# Side-chain changes in a minibinder against a nuclear transport factor 2 family protein

A methionine on one of the target's helices lies at the heart of this binding site, approached by both contacting helices of a 70-residue minibinder. The target is a nuclear transport factor 2 family protein from Planctomycetota, and the site mixes nonpolar side chains with acidic ones.

Target sequence: MATQVDTKIAEAQIHHLMDDWARAARDKDIDGIMACYTPDIVSFDMIPPLQYVGAEAYRKDWQMGFEMCQEAGDFETRDETLAVGADVAFCHRLNRMSGTDEEGNAFDCWVRWTQCFKKVHGKWLIAHEHISVPLDMQTNQALTDLKP

Starting binder: SKARTRRRFLARVRRLLRKLRRILREHGPDSPEGREALERMEAARRFAYRVLLLFPSDDNPAVVAEVERP

Folding the sequences together gives this model.
Amino acid sequence: MATQVDTKIAEAQIHHLMDDWARAARDKDIDGIMACYTPDIVSFDMIPPLQYVGAEAYRKDWQMGFEMCQEAGDFETRDETLAVGADVAFCHRLNRMSGTDEEGNAFDCWVRWTQCFKKVHGKWLIAHEHISVPLDMQTNQALTDLKP
Amino acid sequence: SKARTRRRFLARVRRLLRKLRRILREHGPDSPEGREALERMEAARRFAYRVLLLFPSDDNPAVVAEVERP
């Protein structure tokens, strides 16, 4: 059973993990970002497949994204909420994924990003994440232009 | 612009797929190089799908058919 001190320690550890994750993503550091996940991570991305099961499969997707998208980018965060239990936790937030090409063209998209954490052998890791955008109910199209 | 960004990313996907198909032809699907090429082709296709989602255009179905070619 978690105490108030244990909860504050866990919150600090999870924030550190999320900072490491964000830094690795910005730096396109494949080993750094994969170190943040459990070996049996389950991920729900915005595109097929329906899910990724296991860090080995998920690494290949991250690696391809890093290889293809070398533009300087940002992972701005809004509306973050973290809830912490004794050995599980979850965070949901809005993230702005953005970039600028050589000619100054910019792109951005705000997505909903949920991360769920487990404490494994005393260490907090990401066990699940879910990235999504809403659908337009009239057209069945993904809405990639909404903003907080 | 979104159209220009889409075009640049798809050009990168196409260039990579051409390279990987060449490796697959040279080494065969059962070689270490061929198996790696097949894995990377699937990952490149998924990246193309992300481009089509984030930067949609009327020719999305044609791009899907193109990148799914073996």

That methionine is target Met68. The binder's first helix runs past it and target Phe107, while the second crosses target Met64 and reaches the loop carrying Met46 and Ile47.

Every structure and effect described here is a computer prediction, not a measurement. Each trial alters the binder and is compared with the baseline, the best design so far. Changes carry forward only when they improve on it.

## Trial 1: p.Phe55Leu

Binder Phe55, in the loop after the second helix, rests against target Phe107. The predicted effect of p.Phe55Leu is a large drop in target engagement relative to the baseline. The variant has no reliable modelled placement. Leucine is still hydrophobic, so the loss probably reflects the missing reach and flat face of the ring.

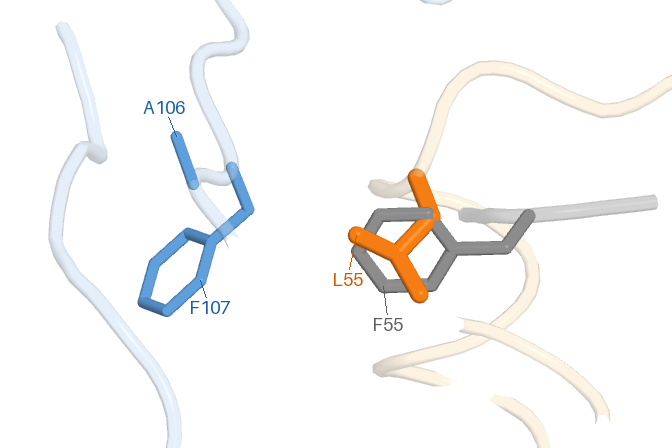
Binder p.Phe55Leu beside target Ala106 and Phe107, with the old side chain gray, the new one orange and target residues blue. In every panel, a dashed line is a polar contact in that particular model; the discussion ignores those that don't recur across predictions.

## Trial 2: p.Arg46Gly and p.Phe47Tyr

In the second helix, binder Arg46 hydrogen-bonds to target Tyr52 and forms a salt bridge with Asp61, while binder Phe47 lies against target Gly65 and Met68. Benchmarked against the baseline, the double variant ranks far lower for predicted binding. Its position on the target is uncertain. Glycine may loosen the helix, or the tyrosine hydroxyl may fit poorly, but the two effects cannot be separated.

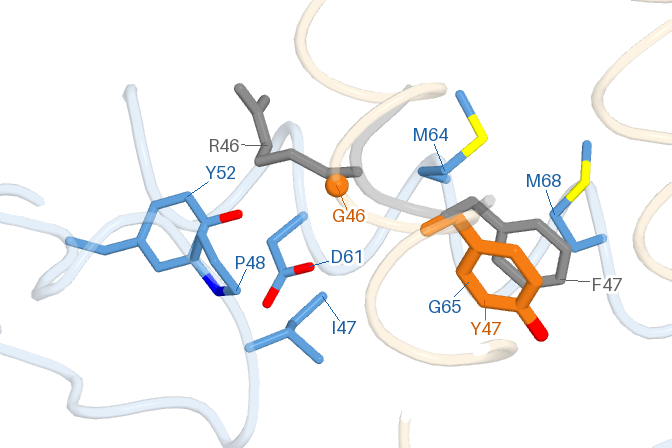
Binder p.Arg46Gly and p.Phe47Tyr, with target residues including Tyr52, Asp61, Gly65 and Met68.

## Trial 3: p.Leu16Val

Binder Leu16, on the first helix, touches target Met64 and Met68. Once p.Leu16Val is introduced, the predicted interaction weakens sharply, and no dependable complex emerges. Valine is shorter and less suited to helices, and probably cannot reach the methionines as leucine does.

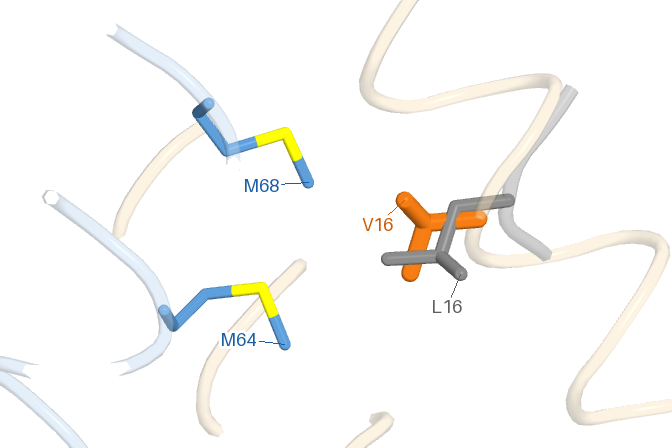
Binder p.Leu16Val near target Met64 and Met68.

## Trial 4: p.Ala43Val

Binder Ala43, on the second helix, sits against target Met64. The binder bearing p.Ala43Val is predicted to underperform the baseline by a wide margin. Its contacts cannot be assigned with confidence. Alanine lets helices approach closely, and valine's extra methyl groups plausibly crowd the methionine.

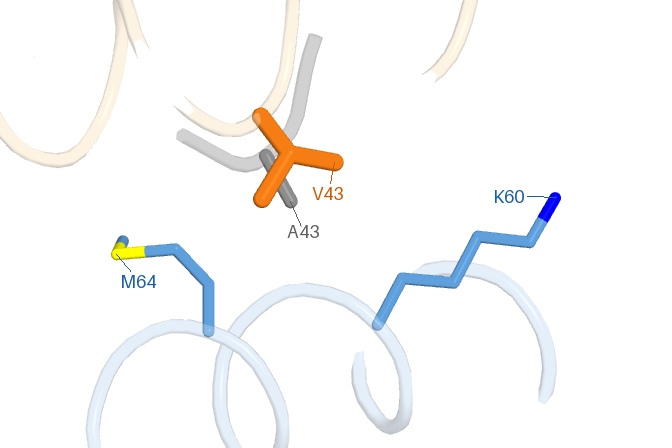
Binder p.Ala43Val near target Lys60 and Met64.

## Trial 5: p.Arg12Lys and p.Leu53Trp

Binder Arg12, on the first helix, hydrogen-bonds to the backbone of target Met68 and pairs with Glu71. Binder Leu53, on the second, meets target Met46, Ile47 and Ala142. Together the changes yield a binder expected to grip far less firmly than the baseline, with no settled arrangement. Lysine may fail to serve both polar partners, or tryptophan may be too bulky.

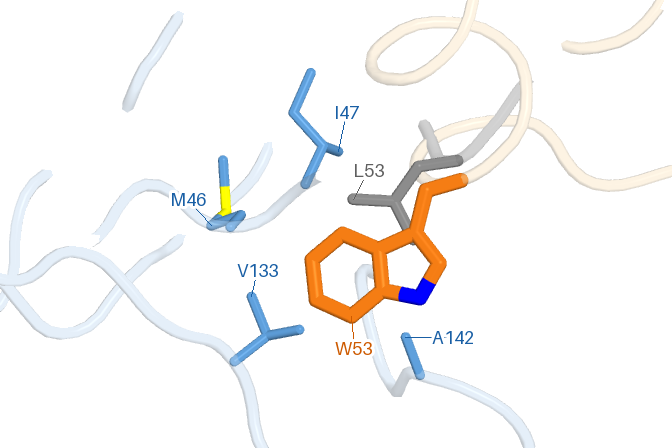
Binder p.Leu53Trp among target Met46, Ile47, Val133 and Ala142.

## Trial 6: p.Leu54Phe

Binder Leu54 ends the second helix and touches target Cys109. For predicted binding, p.Leu54Phe is about neutral, and the baseline keeps leucine. The ring reaches target Met46 and Thr144 as well as Cys109, but binder Phe47 loses target Gly65 and binder Leu53 loses target Ile47. The gains and losses may simply cancel.

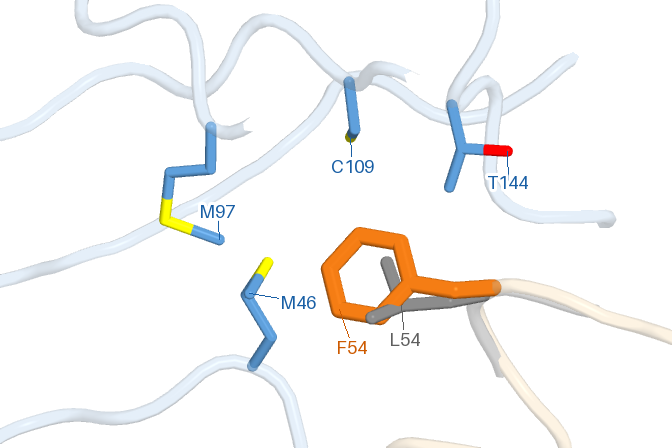
Binder p.Leu54Phe among target Met46, Met97, Cys109 and Thr144.

## Trial 7: p.Thr5Met

Binder Thr5, early in the first helix, touches target Phe107. With p.Thr5Met, predicted engagement improves, and this variant becomes the baseline. Met5 meets both Phe107 and Glu71 of the target. Binder Ser1 loses a backbone hydrogen bond to target Asn105, and binder Leu54 eases away from target Cys109. Methionine's flexible reach and preference for helices probably outweigh these costs.

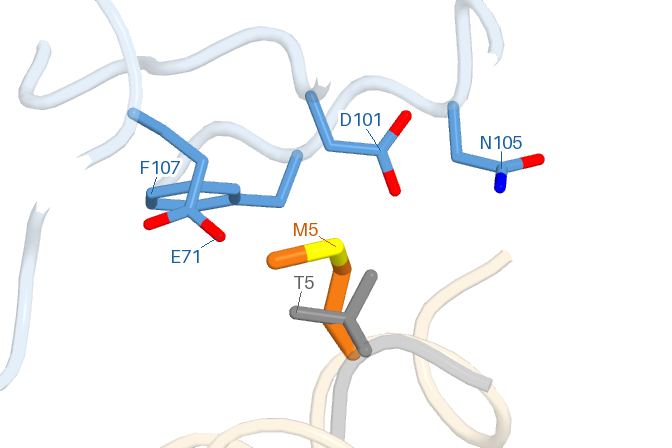
Binder p.Thr5Met near target Glu71, Asp101, Asn105 and Phe107.

## Trial 8: p.Tyr49Gly

Binder Tyr49, on the second helix, covers target Ile47. Set against the baseline, the p.Tyr49Gly variant ranks much lower for predicted binding and cannot be placed reliably. Glycine removes the ring and makes the helix more flexible, and either could explain the loss.

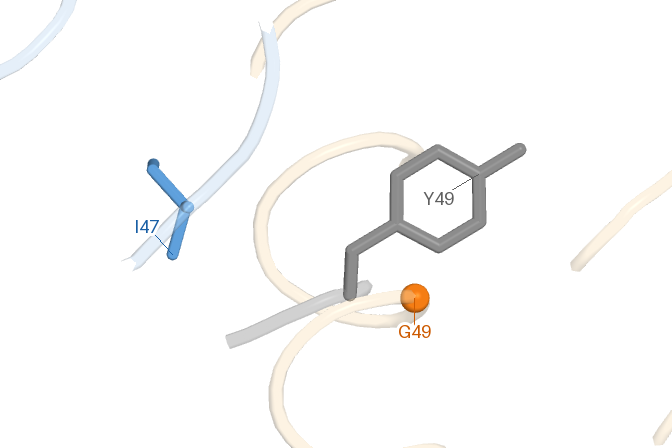
Binder p.Tyr49Gly beside target Ile47.

## Trial 9: p.Val13Leu and p.Ala43Lys

Binder Val13, on the first helix, only grazes target Met68, and binder Ala43 abuts target Met64. Once both changes are introduced, the modelled interaction weakens greatly, leaving no trustworthy complex. Crowding at position 43 would agree with the valine result there, although Leu13 may also contribute.

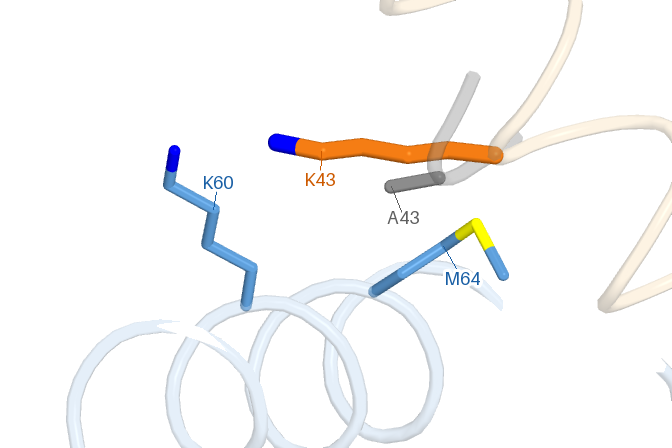
Binder p.Ala43Lys near target Lys60 and Met64.

## Trial 10: p.Leu54Tyr

In this baseline, binder Leu54 only brushes target Met46, Cys109 and Thr144. The binder bearing p.Leu54Tyr falls far short of the baseline in predicted binding, and its placement is uncertain. Phenylalanine is tolerated here, albeit in the earlier Thr5 design, so the likely problem is a hydroxyl that lacks room or a hydrogen-bonding partner.

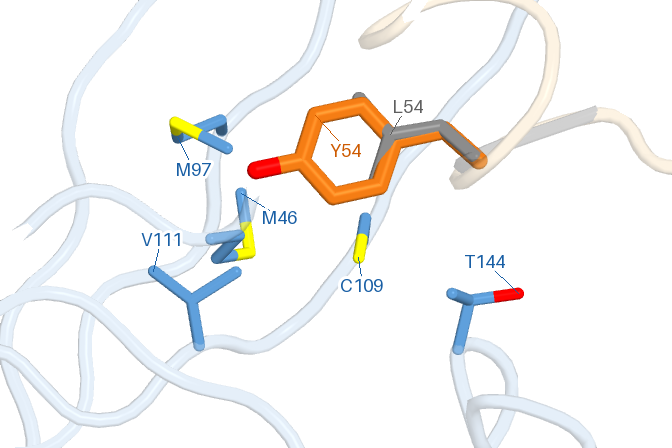
Binder p.Leu54Tyr, laid onto the earlier design's pose, among target Met46, Met97, Cys109, Val111 and Thr144.

## Trial 11: p.Phe9Val

Binder Phe9, on the first helix, lies against target Cys69 and Phe107. The p.Phe9Val change yields a binder expected to hold the target much less firmly than the baseline does. No credible complex results. Valine is probably too small to span the space between these target residues.

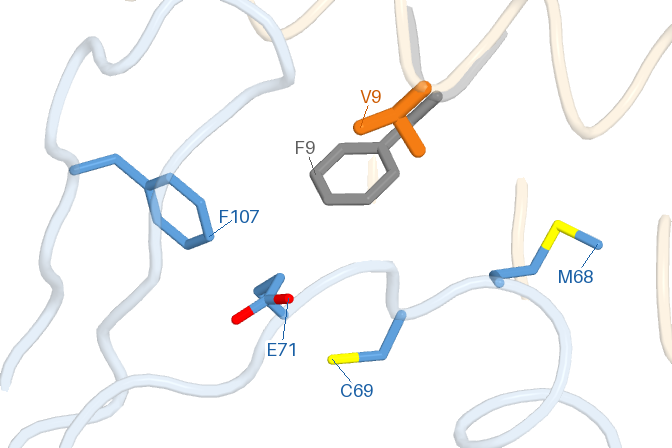
Binder p.Phe9Val among target Met68, Cys69, Glu71 and Phe107.

## Trial 12: p.Arg40Lys

Binder Arg40, on the second helix, forms a salt bridge with target Glu67. For predicted binding, p.Arg40Lys is strongly unfavorable, and the binder finds no well-defined position. The charge is conserved, which suggests that arginine's length or its broad, hydrogen-bonding guanidinium group matters.

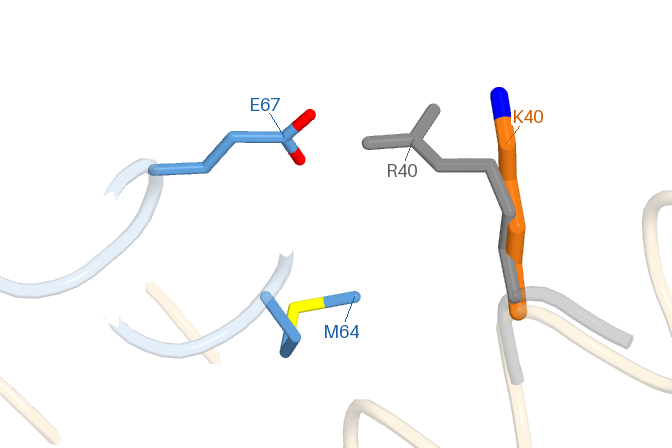
Binder p.Arg40Lys near target Met64 and Glu67.

## Trial 13: p.Arg8Lys and p.Leu38Arg

Binder Arg8, on the first helix, pairs with target Asp101, Glu102 and Glu103. Binder Leu38, on the second, makes no lasting contact with the target. The combined effect is improved predicted engagement, and both changes enter the baseline.

Lys8 keeps only the bridge to target Asp101, and Arg38 stays clear of the interface, so the contacts do not explain the gain. Extra positive charge might suit this acidic site, but neither change can be credited alone.

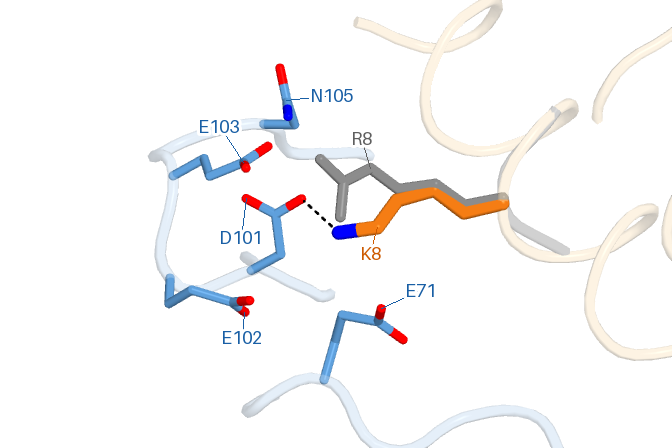
Binder p.Arg8Lys near target Glu71, Asp101, Glu102, Glu103 and Asn105.

## Trial 14: p.Arg40Lys and p.Tyr49Ala

Binder Arg40 still pairs with target Glu67, and binder Tyr49 still covers target Ile47. Compared with the baseline, this variant ranks far lower for predicted binding and has no dependable placement. Because p.Arg40Lys alone has a similar effect in trial 12, little can be concluded about Ala49.

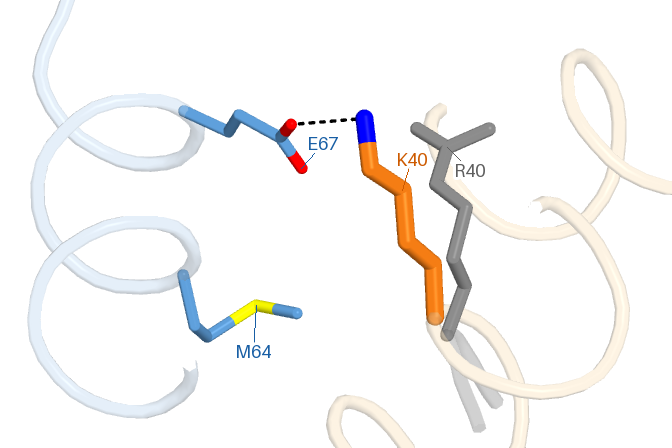
Binder p.Arg40Lys with target Met64 and Glu67.

## Trial 15: p.Arg46Asn

Binder Arg46 hydrogen-bonds to target Tyr52 and lies against Asp61, with which it forms a salt bridge. Once p.Arg46Asn is introduced, the predicted interaction strengthens, giving a new baseline.

Asn46 only skims target Ile47, Pro48, Pro49 and Tyr52, but binder Tyr49 now reaches target Pro48. The shorter side chain may let the helix settle against this loop. Losing arginine's contacts is therefore unlikely to explain trial 2 by itself.

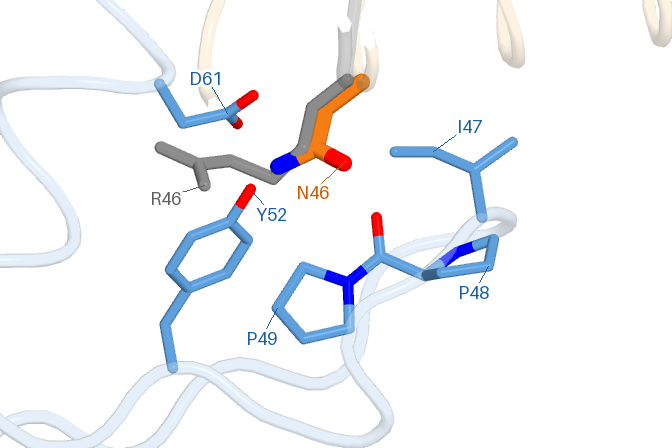
Binder p.Arg46Asn near target Ile47, Pro48, Pro49, Tyr52 and Asp61.

## Trial 16: p.Arg50Lys

Binder Arg50, on the second helix, bridges target Asp45 and Asp61 and leans on Ile47. The binder bearing p.Arg50Lys is predicted to underperform the baseline. Lys50 keeps target Asp45 and Ile47 and adds Met46, but loses Asp61. Its compact amino group apparently cannot span both aspartates.

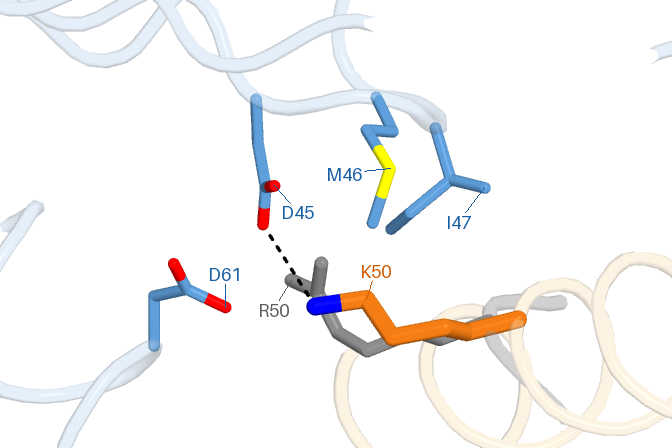
Binder p.Arg50Lys among target Asp45, Met46, Ile47 and Asp61.

## Trial 17: p.Leu54Ala

Binder Leu54 again rests against target Cys109. The p.Leu54Ala change yields a binder with a far weaker predicted grip than the baseline and no reliable placement. Alanine probably leaves a gap. Taken with the phenylalanine and tyrosine variants, this suggests a need for nonpolar bulk without a polar tip.

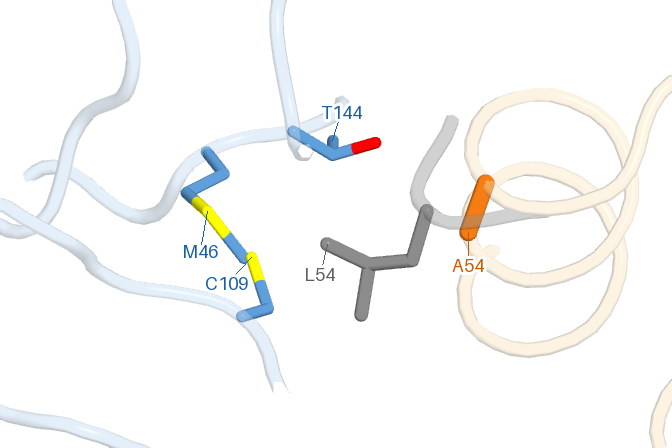
Binder p.Leu54Ala near target Met46, Cys109 and Thr144.

## Trial 18: p.Met5Ile and p.Arg50Lys

Binder Met5 touches target Glu71, Asn105 and Phe107, while binder Arg50 bridges target Asp45 and Asp61 beside Ile47. For predicted binding, the pair of changes is strongly unfavorable, and neither is kept.

Lys50 again loses target Asp61, and Ile5 touches target Asp101 and Phe107. Contacts shift along the first helix: binder Arg4 trades target Asn105 for Glu103, binder Lys8 trades target Asp101 for Glu71, binder Val13 gains target Met68, and binder Phe9 loses target Phe107. The drop exceeds that from p.Arg50Lys alone, so isoleucine probably adds a penalty, perhaps because it branches near the backbone, as threonine does.

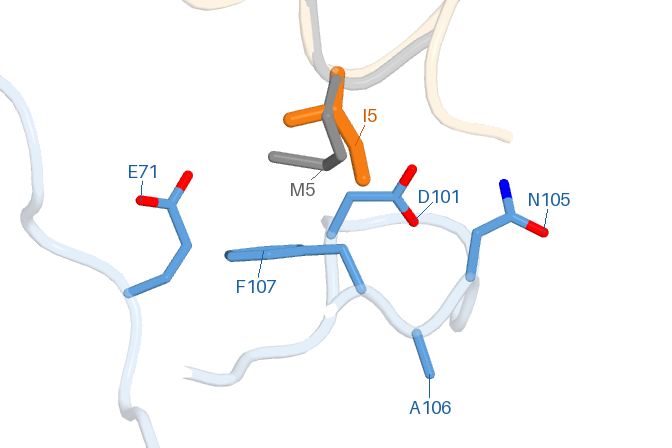
Binder p.Met5Ile near target Glu71, Asp101, Asn105, Ala106 and Phe107.

## The resulting design

The best design overall comes from trial 15 and carries p.Thr5Met, p.Arg8Lys, p.Leu38Arg and p.Arg46Asn. It ranks far above the starting binder for predicted binding, and its interface is modelled with confidence.

Final binder: SKARMRRKFLARVRRLLRKLRRILREHGPDSPEGREARERMEAARNFAYRVLLLFPSDDNPAVVAEVERP

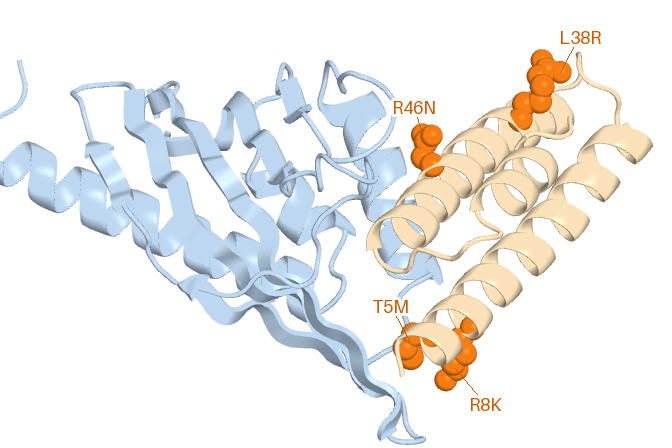
The whole final complex, with the target pale blue, the binder pale orange and side chains that differ from the start shown as orange spheres.

## What this target wants from a binder

The predictions favor closely fitted nonpolar side chains. Around target Phe107, they favor flexible methionine at binder position 5 and aromatic rings at 9 and 55. Against target Met64 and Met68, they favor leucine's reach at binder position 16 and a small alanine at 43. Binder Tyr49 suits target Ile47 and Pro48, and binder position 54 takes leucine or phenylalanine beside target Cys109. Binder Arg12, Phe47 and Leu53 also sit in the interface, but are changed only in pairs, so their individual requirements remain uncertain.

Among polar residues, the predictions favor arginine at binder position 40, facing target Glu67, and at 50, between target Asp45 and Asp61. Not every salt bridge is needed: asparagine is preferred to arginine at binder position 46, and lysine serves at 8 when accompanied by Arg38.

The changes predicted to be worth avoiding are shrinking binder residues 9, 16, 54 or 55, stripping the side chain from 49, enlarging 43, placing tyrosine at 54 or isoleucine at 5, and substituting lysine for arginine at 40 or 50.